Nanobody mutations against the UPF0102 protein Cha6605_3399

The target is Cha6605_3399, a cyanobacterial protein of the UPF0102 family. Its site is a helical face that mixes leucines with charged side chains, bordered by strand and loop residues. The binder is a 117-residue nanobody, numbered sequentially rather than by an antibody scheme. All the complexes are computed models, and every binding outcome is a prediction from them, not a measurement.

Target sequence: MNTGKQGEEVVAQWLTHRGGKILHHRWRWKRGEIDLIAIEADTLLFIEVKTRNRANWDADGLLAITPQKQATIVRSAELFLLKYPHLSEYPCRFDVAIVRHQPIDRSIVGIPLQIVTDLTTDERWLLLDYITSAFDGV

Starting binder: QWQLVESGGGLVQAGGSLRLSCTASGFTSSLGIMGWYRQTAGNEREWVAFITFEGITDYADSVKGRFTISRDNAKNTVYLQMNSLKPEDTAVYYCAALSLPRGLFSWGQGTPVTVSS

Computed backbone of the complex, before any changes:
């Protein structure tokens, strides 16, 4: 039900643990939307969170963001800087976080970067990978 | 480096009209988004309108129906047609331009608009 929200939360926790500062969760303004926005080491991060369950997981598909989706994310980042122009002095970067959503009783293969568990639904979200500079906004 | 040159400000009576323009120079590539802001004394700059390279526009609620933004991509110029002006529209108006990922966010020097009652 709230799979995307929990997927963003696992990424936010991981970024915070490594010294990042979360600025916005699920930012929306004037048809712009960005899953997660953070600052880390004086870099403004615009983060797309891809949450998959087992049925739709595809490593190549998880890395491939269509040119149209990339342009949409870049446009949303431009709208963000229009609203918060004092942040335009930071270099910016577009990152992708890969999150698996699975039942708590499913074994974990490998070592995820971060885990969030919801005991009320017996589900968990695993941050599997974080791809810095996943695409260029040109 | 981009340079923004604004023009068209001045003194106008309430109910009147002004047309602002802003030209970006220094690059030959297309700009991503251009927009207008305004600032009154003692306040932060507030967003007024934007227009994307593709021509998609949006406006602050306070100016919807009265202001129209347009752009000429060949000239890297954005315009703000301001109709039915009110004294609360009095401000210094700033042009801005942005194209990520280069982060070329730039301000013009501002053009003052005074709307007298």
């Amino acid at each position: 039900m709230n799979t995307g929200k929990q997927g963003e939360e696992v990424v936010a926790q991981w970024l915070t643990h490594r010294g990042g500062k979360i600025l916005h969760h699920r930012w929306r303004w004037k048809r712009g939307e960005i899953d997660l926005i953070a600052i880390e080491a004086d870099t403004l991060l615009f983060i797309e969170v891809k949450t998959r369950n087992r049925a739709n997981w595809d490593a190549d598909g998880l890395l491939a963001i269509t040119p149209q989706k990339q342009a949409t994310i870049v446009r949303s980042a431009e709208l963000f800087l229009l609203k918060y122009p004092h942040l335009s002095e930071y270099p910016c970067r577009f990152d992708v976080a890969i999150v698996r959503h699975q039942p708590i009783d499913r074994s974990i293969v490998g070592i995820p970067l971060q885990i969030v568990t919801d005991l009320t639904t017996d589900e968990r979200w695993l941050l599997l990978d974080y791809i810095t500079s996943a695409f260029d906004g040109v | 480096q981009w340079q923004l040159v604004e023009s068209g400000g001045g003194l106008v009576q309430a109910g009147g009209s002004l047309r602002l323009s802003c030209t970006a120079s220094g690059f030959t590539s297309s700009l991503g988004i251009m927009g207008w802001y305004r600032q009154t004394a003692g306040n932060e700059r507030e967003w007024v309108a934007f227009i994307t390279f593709e021509g998609i526009t949006d406006y602050a609620d306070s100016v919807k129906g009265r202001f129209t933004i347009s752009r000429d991509n060949a000239k890297n110029t954005v315009y703000l047609q301001m109709n039915s002006l009110k004294p609360e529209d009095t401000a210094v108006y700033y042009c801005a331009a942005l194209s990520l990922p280069r982060g070329l966010f730039s301000w013009g020097q501002g053009t003052p608009v005074t709307v007298s009652s």

At the start, binder Ile33, Phe50, Leu98 and Leu100 cover the target's helical face from Val74 to Leu82, and framework Tyr37 hydrogen-bonds to the backbone of target Leu82. Binder Glu54 and Asp58 form salt bridges with target Arg75 and Lys30, respectively. Every mutation is in the binder, and each mutant is built on and compared with the running best.

Once Ile33Leu + Glu54Trp + Ile56Glu is made, the binder is predicted to hold the target far more loosely. The mutant has no reliable placement, so its contacts cannot be read. Losing the bridge to target Arg75 is a plausible cause, but the three mutations cannot be separated.

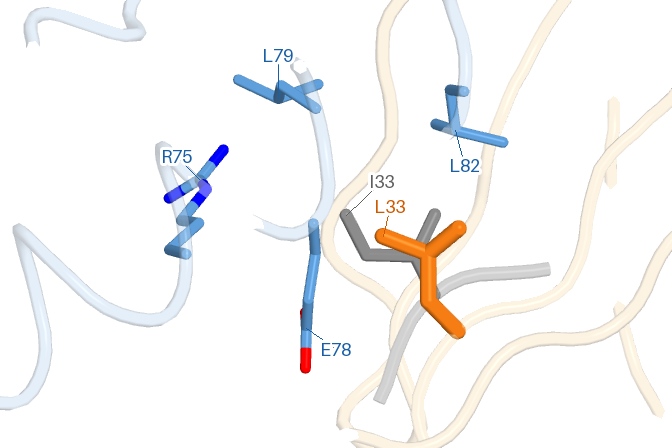
Ile33Leu is shown with the old side chain gray, the new one orange, and target Arg75, Glu78, Leu79 and Leu82 blue. Throughout, dashed lines are the polar contacts of just the one model drawn; the text follows the consensus of the predictions, so the two can differ.

Should Ser29Val + Ile33Val + Phe53Pro be made, recognition is expected to improve, and this mutant becomes the running best. In CDR1, Val33 keeps the isoleucine's contacts with target Glu78, Leu79 and Leu82 and adds Arg75. In CDR2, Pro53 also meets that arginine, whereas the phenylalanine had no steady partner. Binder position 29 has none before or after. Binder Thr52 gains target Trp29 and Leu79, while framework Trp47 trades target Trp29 and Lys30 for Lys83. The smaller side chains may let the binder settle differently against the helix.

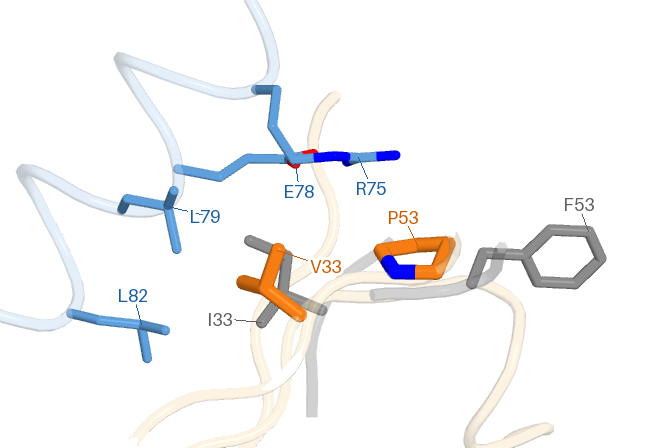
Ile33Val + Phe53Pro is shown with target Arg75, Glu78, Leu79 and Leu82.

If the binder is given Glu54Arg, it is predicted to bind far worse. The glutamate paired with target Arg75, and the mutant finds no dependable binding position. Presumably an attraction has become a repulsion between positive charges.

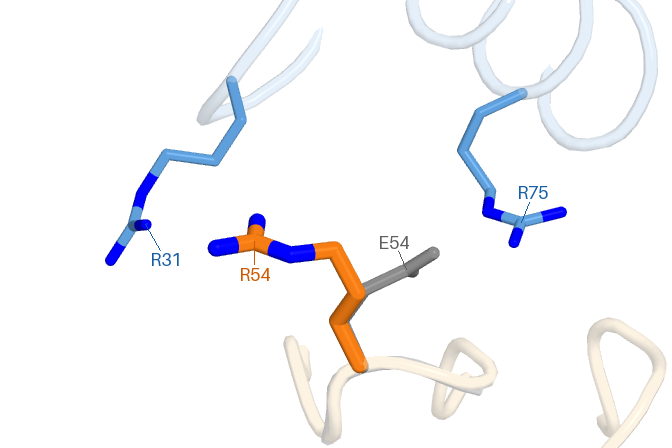
Glu54Arg is overlaid on the earlier pose, with target Arg31 and Arg75.

If Leu100Asp is introduced, binding is predicted to weaken greatly. This CDR3 leucine lies against target Val74, Ala77, Glu78 and Cys92, with a backbone hydrogen bond to Glu78. Aspartate keeps none of this, probably because a carboxylate is costly to bury in a greasy patch beside another acid.

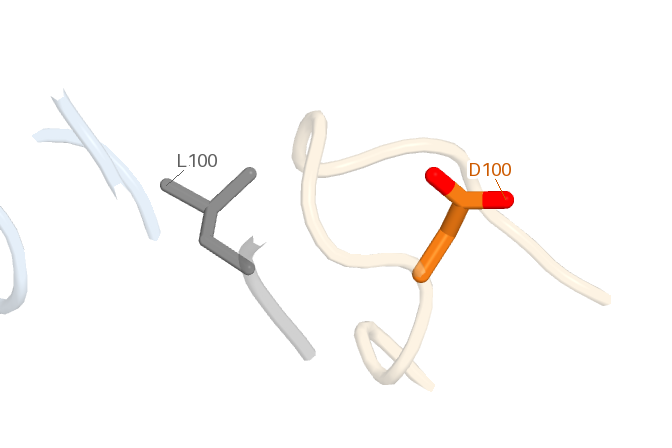
Leu100Asp is shown with the old binder overlaid on the new pose.

For Val33Tyr + Asp58Trp + Leu98Ile, the computed change in binding is a large decrease. Trp58 still touches target Lys30, and Ile98 retains target Glu78 and Leu81, but Tyr33 loses target Arg75 and Leu82. The ring may be too bulky there, although the other mutations could share the blame.

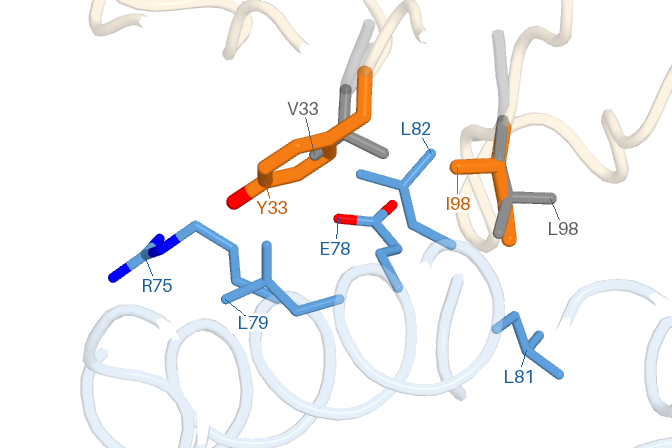
Val33Tyr + Leu98Ile is shown with target Arg75, Glu78, Leu79, Leu81 and Leu82.

With Ile56Ser + Thr57Arg + Leu100Phe in place, the modeled binder holds on far more loosely. Ser56 exchanges packing against target Trp29 and Arg31 for a hydrogen bond to Arg31, and Arg57 loses the backbone hydrogen bond to target Lys30. Phe100 keeps the leucine's neighbors and adds target Leu81, but gives up the backbone bond to Glu78. The cost could lie in either loop.

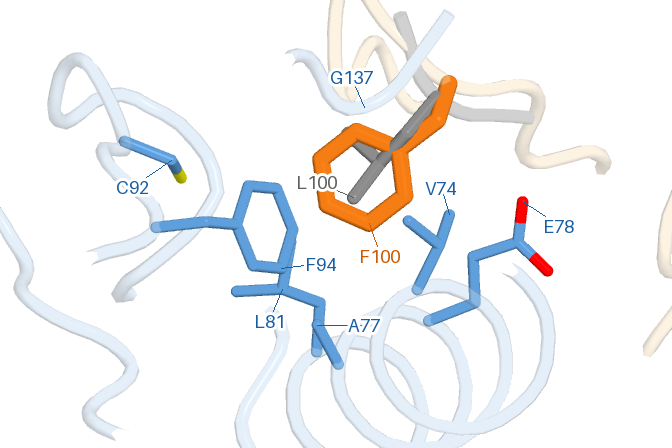
Leu100Phe is shown amid target Val74, Ala77, Glu78, Leu81 and Cys92.

Should Phe105Tyr be made, predicted recognition stays about the same, and the mutation is not kept. The CDR3 phenylalanine rests on target Leu82, Pro85 and Ser88, while tyrosine makes no lasting contact. Either that packing matters little, or a new contact between binder Tyr37 and target Pro85 compensates.

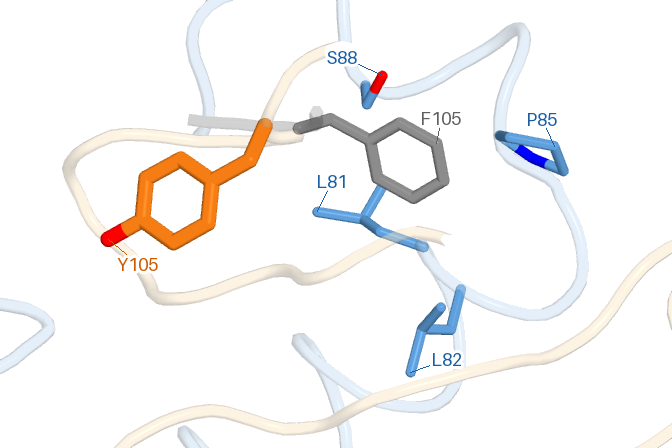
Phe105Tyr is shown with target Leu81, Leu82, Pro85 and Ser88.

Given Pro53Lys, the binder is expected to bind much as before, so proline stays. Lysine replaces packing on target Arg75 with a salt bridge to Glu78. Meanwhile binder Val33 loses target Arg75 and Leu79, which may offset the new charge pair.

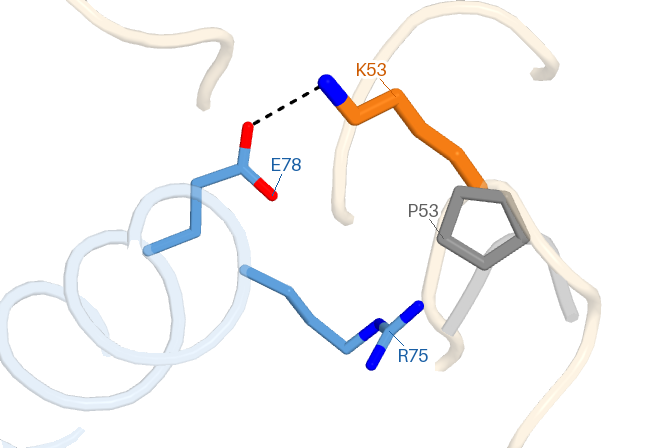
Pro53Lys is shown with target Arg75 and Glu78.

If Glu54Gln is introduced, binding is expected to weaken sharply. Glutamine has nearly the shape of glutamate but no charge, and it only grazes target Arg75. Together with the arginine mutant, this argues that the negative charge itself matters.

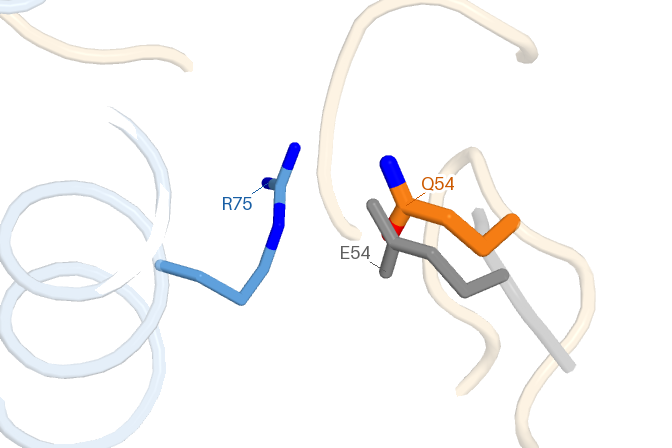
Glu54Gln is shown beside target Arg75.

For Pro53Leu + Asp58Gly + Pro101Leu, the predicted change in binding is a decrease. Leu53 and Gly58 scarcely reach their predecessors' partners, target Arg75 and Lys30. In CDR3, Leu101 keeps target Val138 but loses Gly137. Packing thins at all three positions, so none can be singled out.

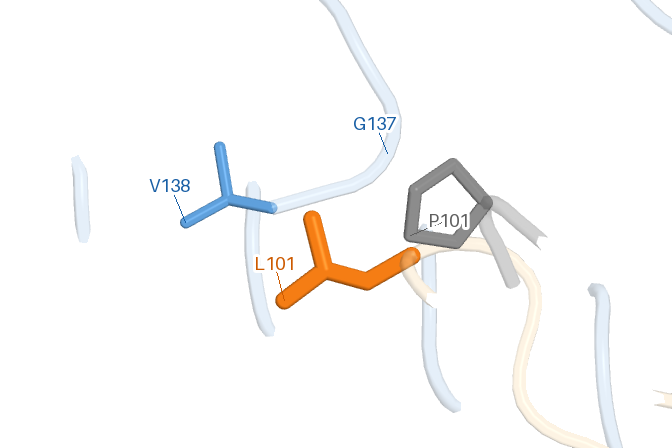
Pro101Leu is shown with target Gly137 and Val138.

Once Phe50Leu + Thr57Leu + Leu100Asn is made, the binder is predicted to bind far more loosely. No trustworthy complex emerges. Previously binder Phe50 lay on target Trp29 and Leu79, binder Thr57 made a backbone hydrogen bond to target Lys30, and binder Leu100 covered its nonpolar patch. Disturbing them together may remove too much support.

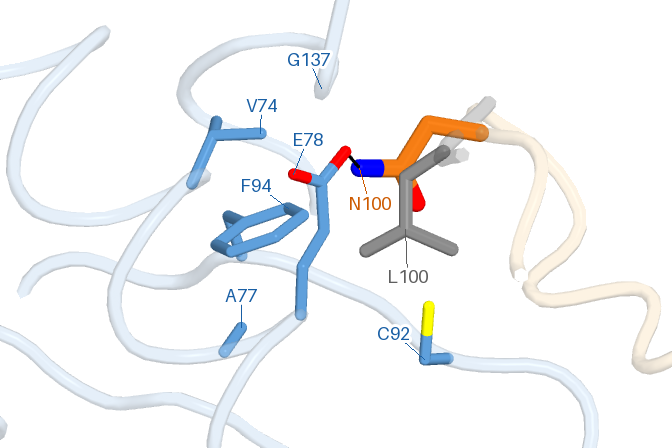
Leu100Asn is shown with target Val74, Ala77, Glu78 and Cys92.

Should Asp58Ser be made, recognition is expected to deteriorate. Aspartate leans against target Lys30, whereas serine has no steady partner. The running best has no salt bridge here, but an acid near that lysine probably still offers some attraction as well as packing.

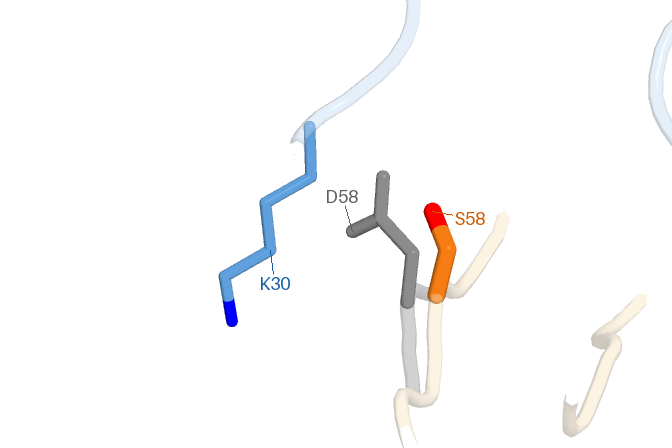
Asp58Ser is shown beside target Lys30.

If the binder is given Met34Phe, it is predicted to bind better, and this mutant becomes the running best. Both side chains at this CDR1 position merely brush target Leu82, so direct contact does not explain the gain. Binder Pro101 picks up target Val74 as binder Phe105 leaves target Leu82. This position usually faces a nanobody's core, so the ring may adjust the loops from within.

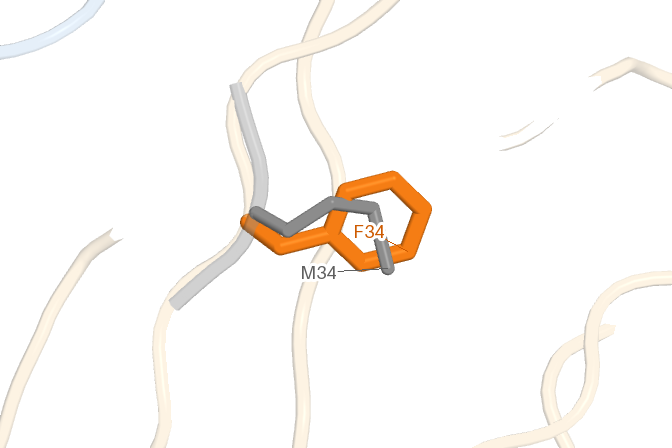
Met34Phe is shown with no target residue near enough to draw.

If Val33Ile is introduced, restoring the starting residue, predicted binding weakens greatly. Isoleucine touches the same target residues as valine, yet binder Thr52 loses target Trp29 and Arg75, and binder Leu100 loses its backbone bond to target Glu78. One extra carbon seems enough to unseat other parts of the interface, which suggests that valine contributed to the earlier triple mutant's gain.

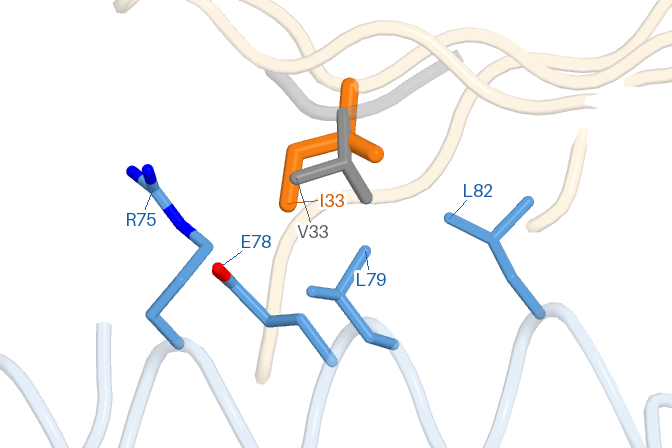
Val33Ile is shown with target Arg75, Glu78, Leu79 and Leu82.

For Val33Ile + Pro53Ala + Pro101Leu, computed binding decreases. Binder positions 33 and 53 both let go of target Arg75, and Leu101 loses target Val74. The penalty is milder than for Val33Ile alone, a difference the contacts do not readily explain.

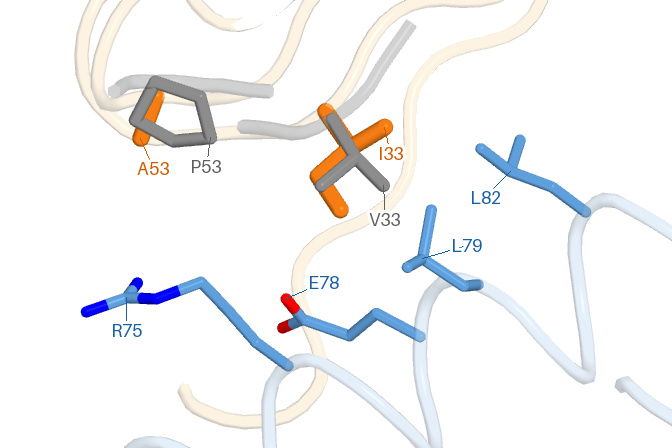
Val33Ile + Pro53Ala is shown with target Arg75, Glu78, Leu79 and Leu82.

With Arg102Leu in place, the binder is predicted to bind about as before, and arginine is retained. Neither side chain at this CDR3 position steadily engages the target, which probably explains why removing the charge matters so little.

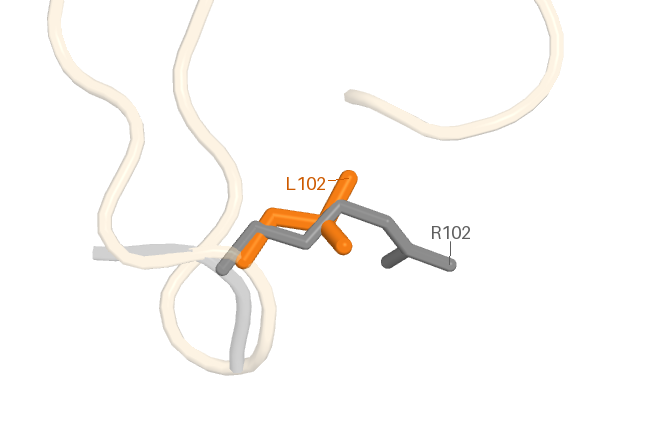
Arg102Leu is shown with no target residue near enough to draw.

Should Leu100Asn be made alone, modeled recognition deteriorates severely. The leucine now contacts target Ala77, Glu78, Leu81 and Cys92, while asparagine only skims Glu78 and loses the backbone bond. Binder Pro101 gains target Glu78, Cys92 and Phe94 without making up the loss. Even an uncharged polar group appears ill suited to this patch.

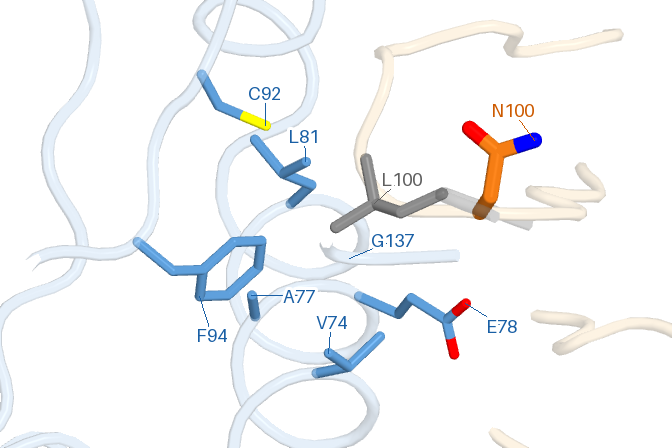
Leu100Asn is shown with target Ala77, Glu78, Leu81, Cys92 and Phe94.

The best design overall carries Ser29Val + Ile33Val + Met34Phe + Phe53Pro. It is predicted to bind far better than the start, with moderate confidence in the modeled interface.

Final binder: QWQLVESGGGLVQAGGSLRLSCTASGFTVSLGVFGWYRQTAGNEREWVAFITPEGITDYADSVKGRFTISRDNAKNTVYLQMNSLKPEDTAVYYCAALSLPRGLFSWGQGTPVTVSS

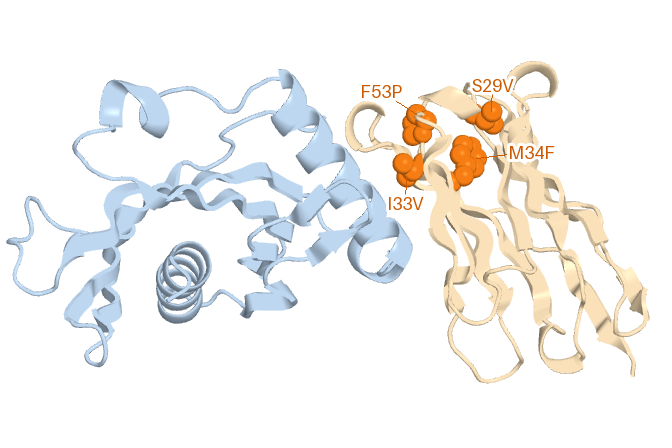
The final complex has the target in pale blue, the binder in pale orange and the changed side chains as orange spheres.

The predictions favor a binder that fits closely along the target helix and answers its nearby positive charges. They most clearly prefer glutamate at binder position 54, facing target Arg75; leucine at 100, over target Ala77, Leu81 and Cys92; and a compact valine at 33, against the helix. They also favor Asp58 near target Lys30, and Phe34, probably as internal support. Binder Tyr37, Phe50, Thr52, Ile56, Thr57, Leu98 and Pro101 extend the interface, though their individual worth is untested. There is some latitude for lysine at 53, leucine at 102 and tyrosine at 105. The changes to avoid are neutralizing or reversing the charge at 54, removing the acid at 58, placing a short polar side chain at 100, and adding bulk at 33.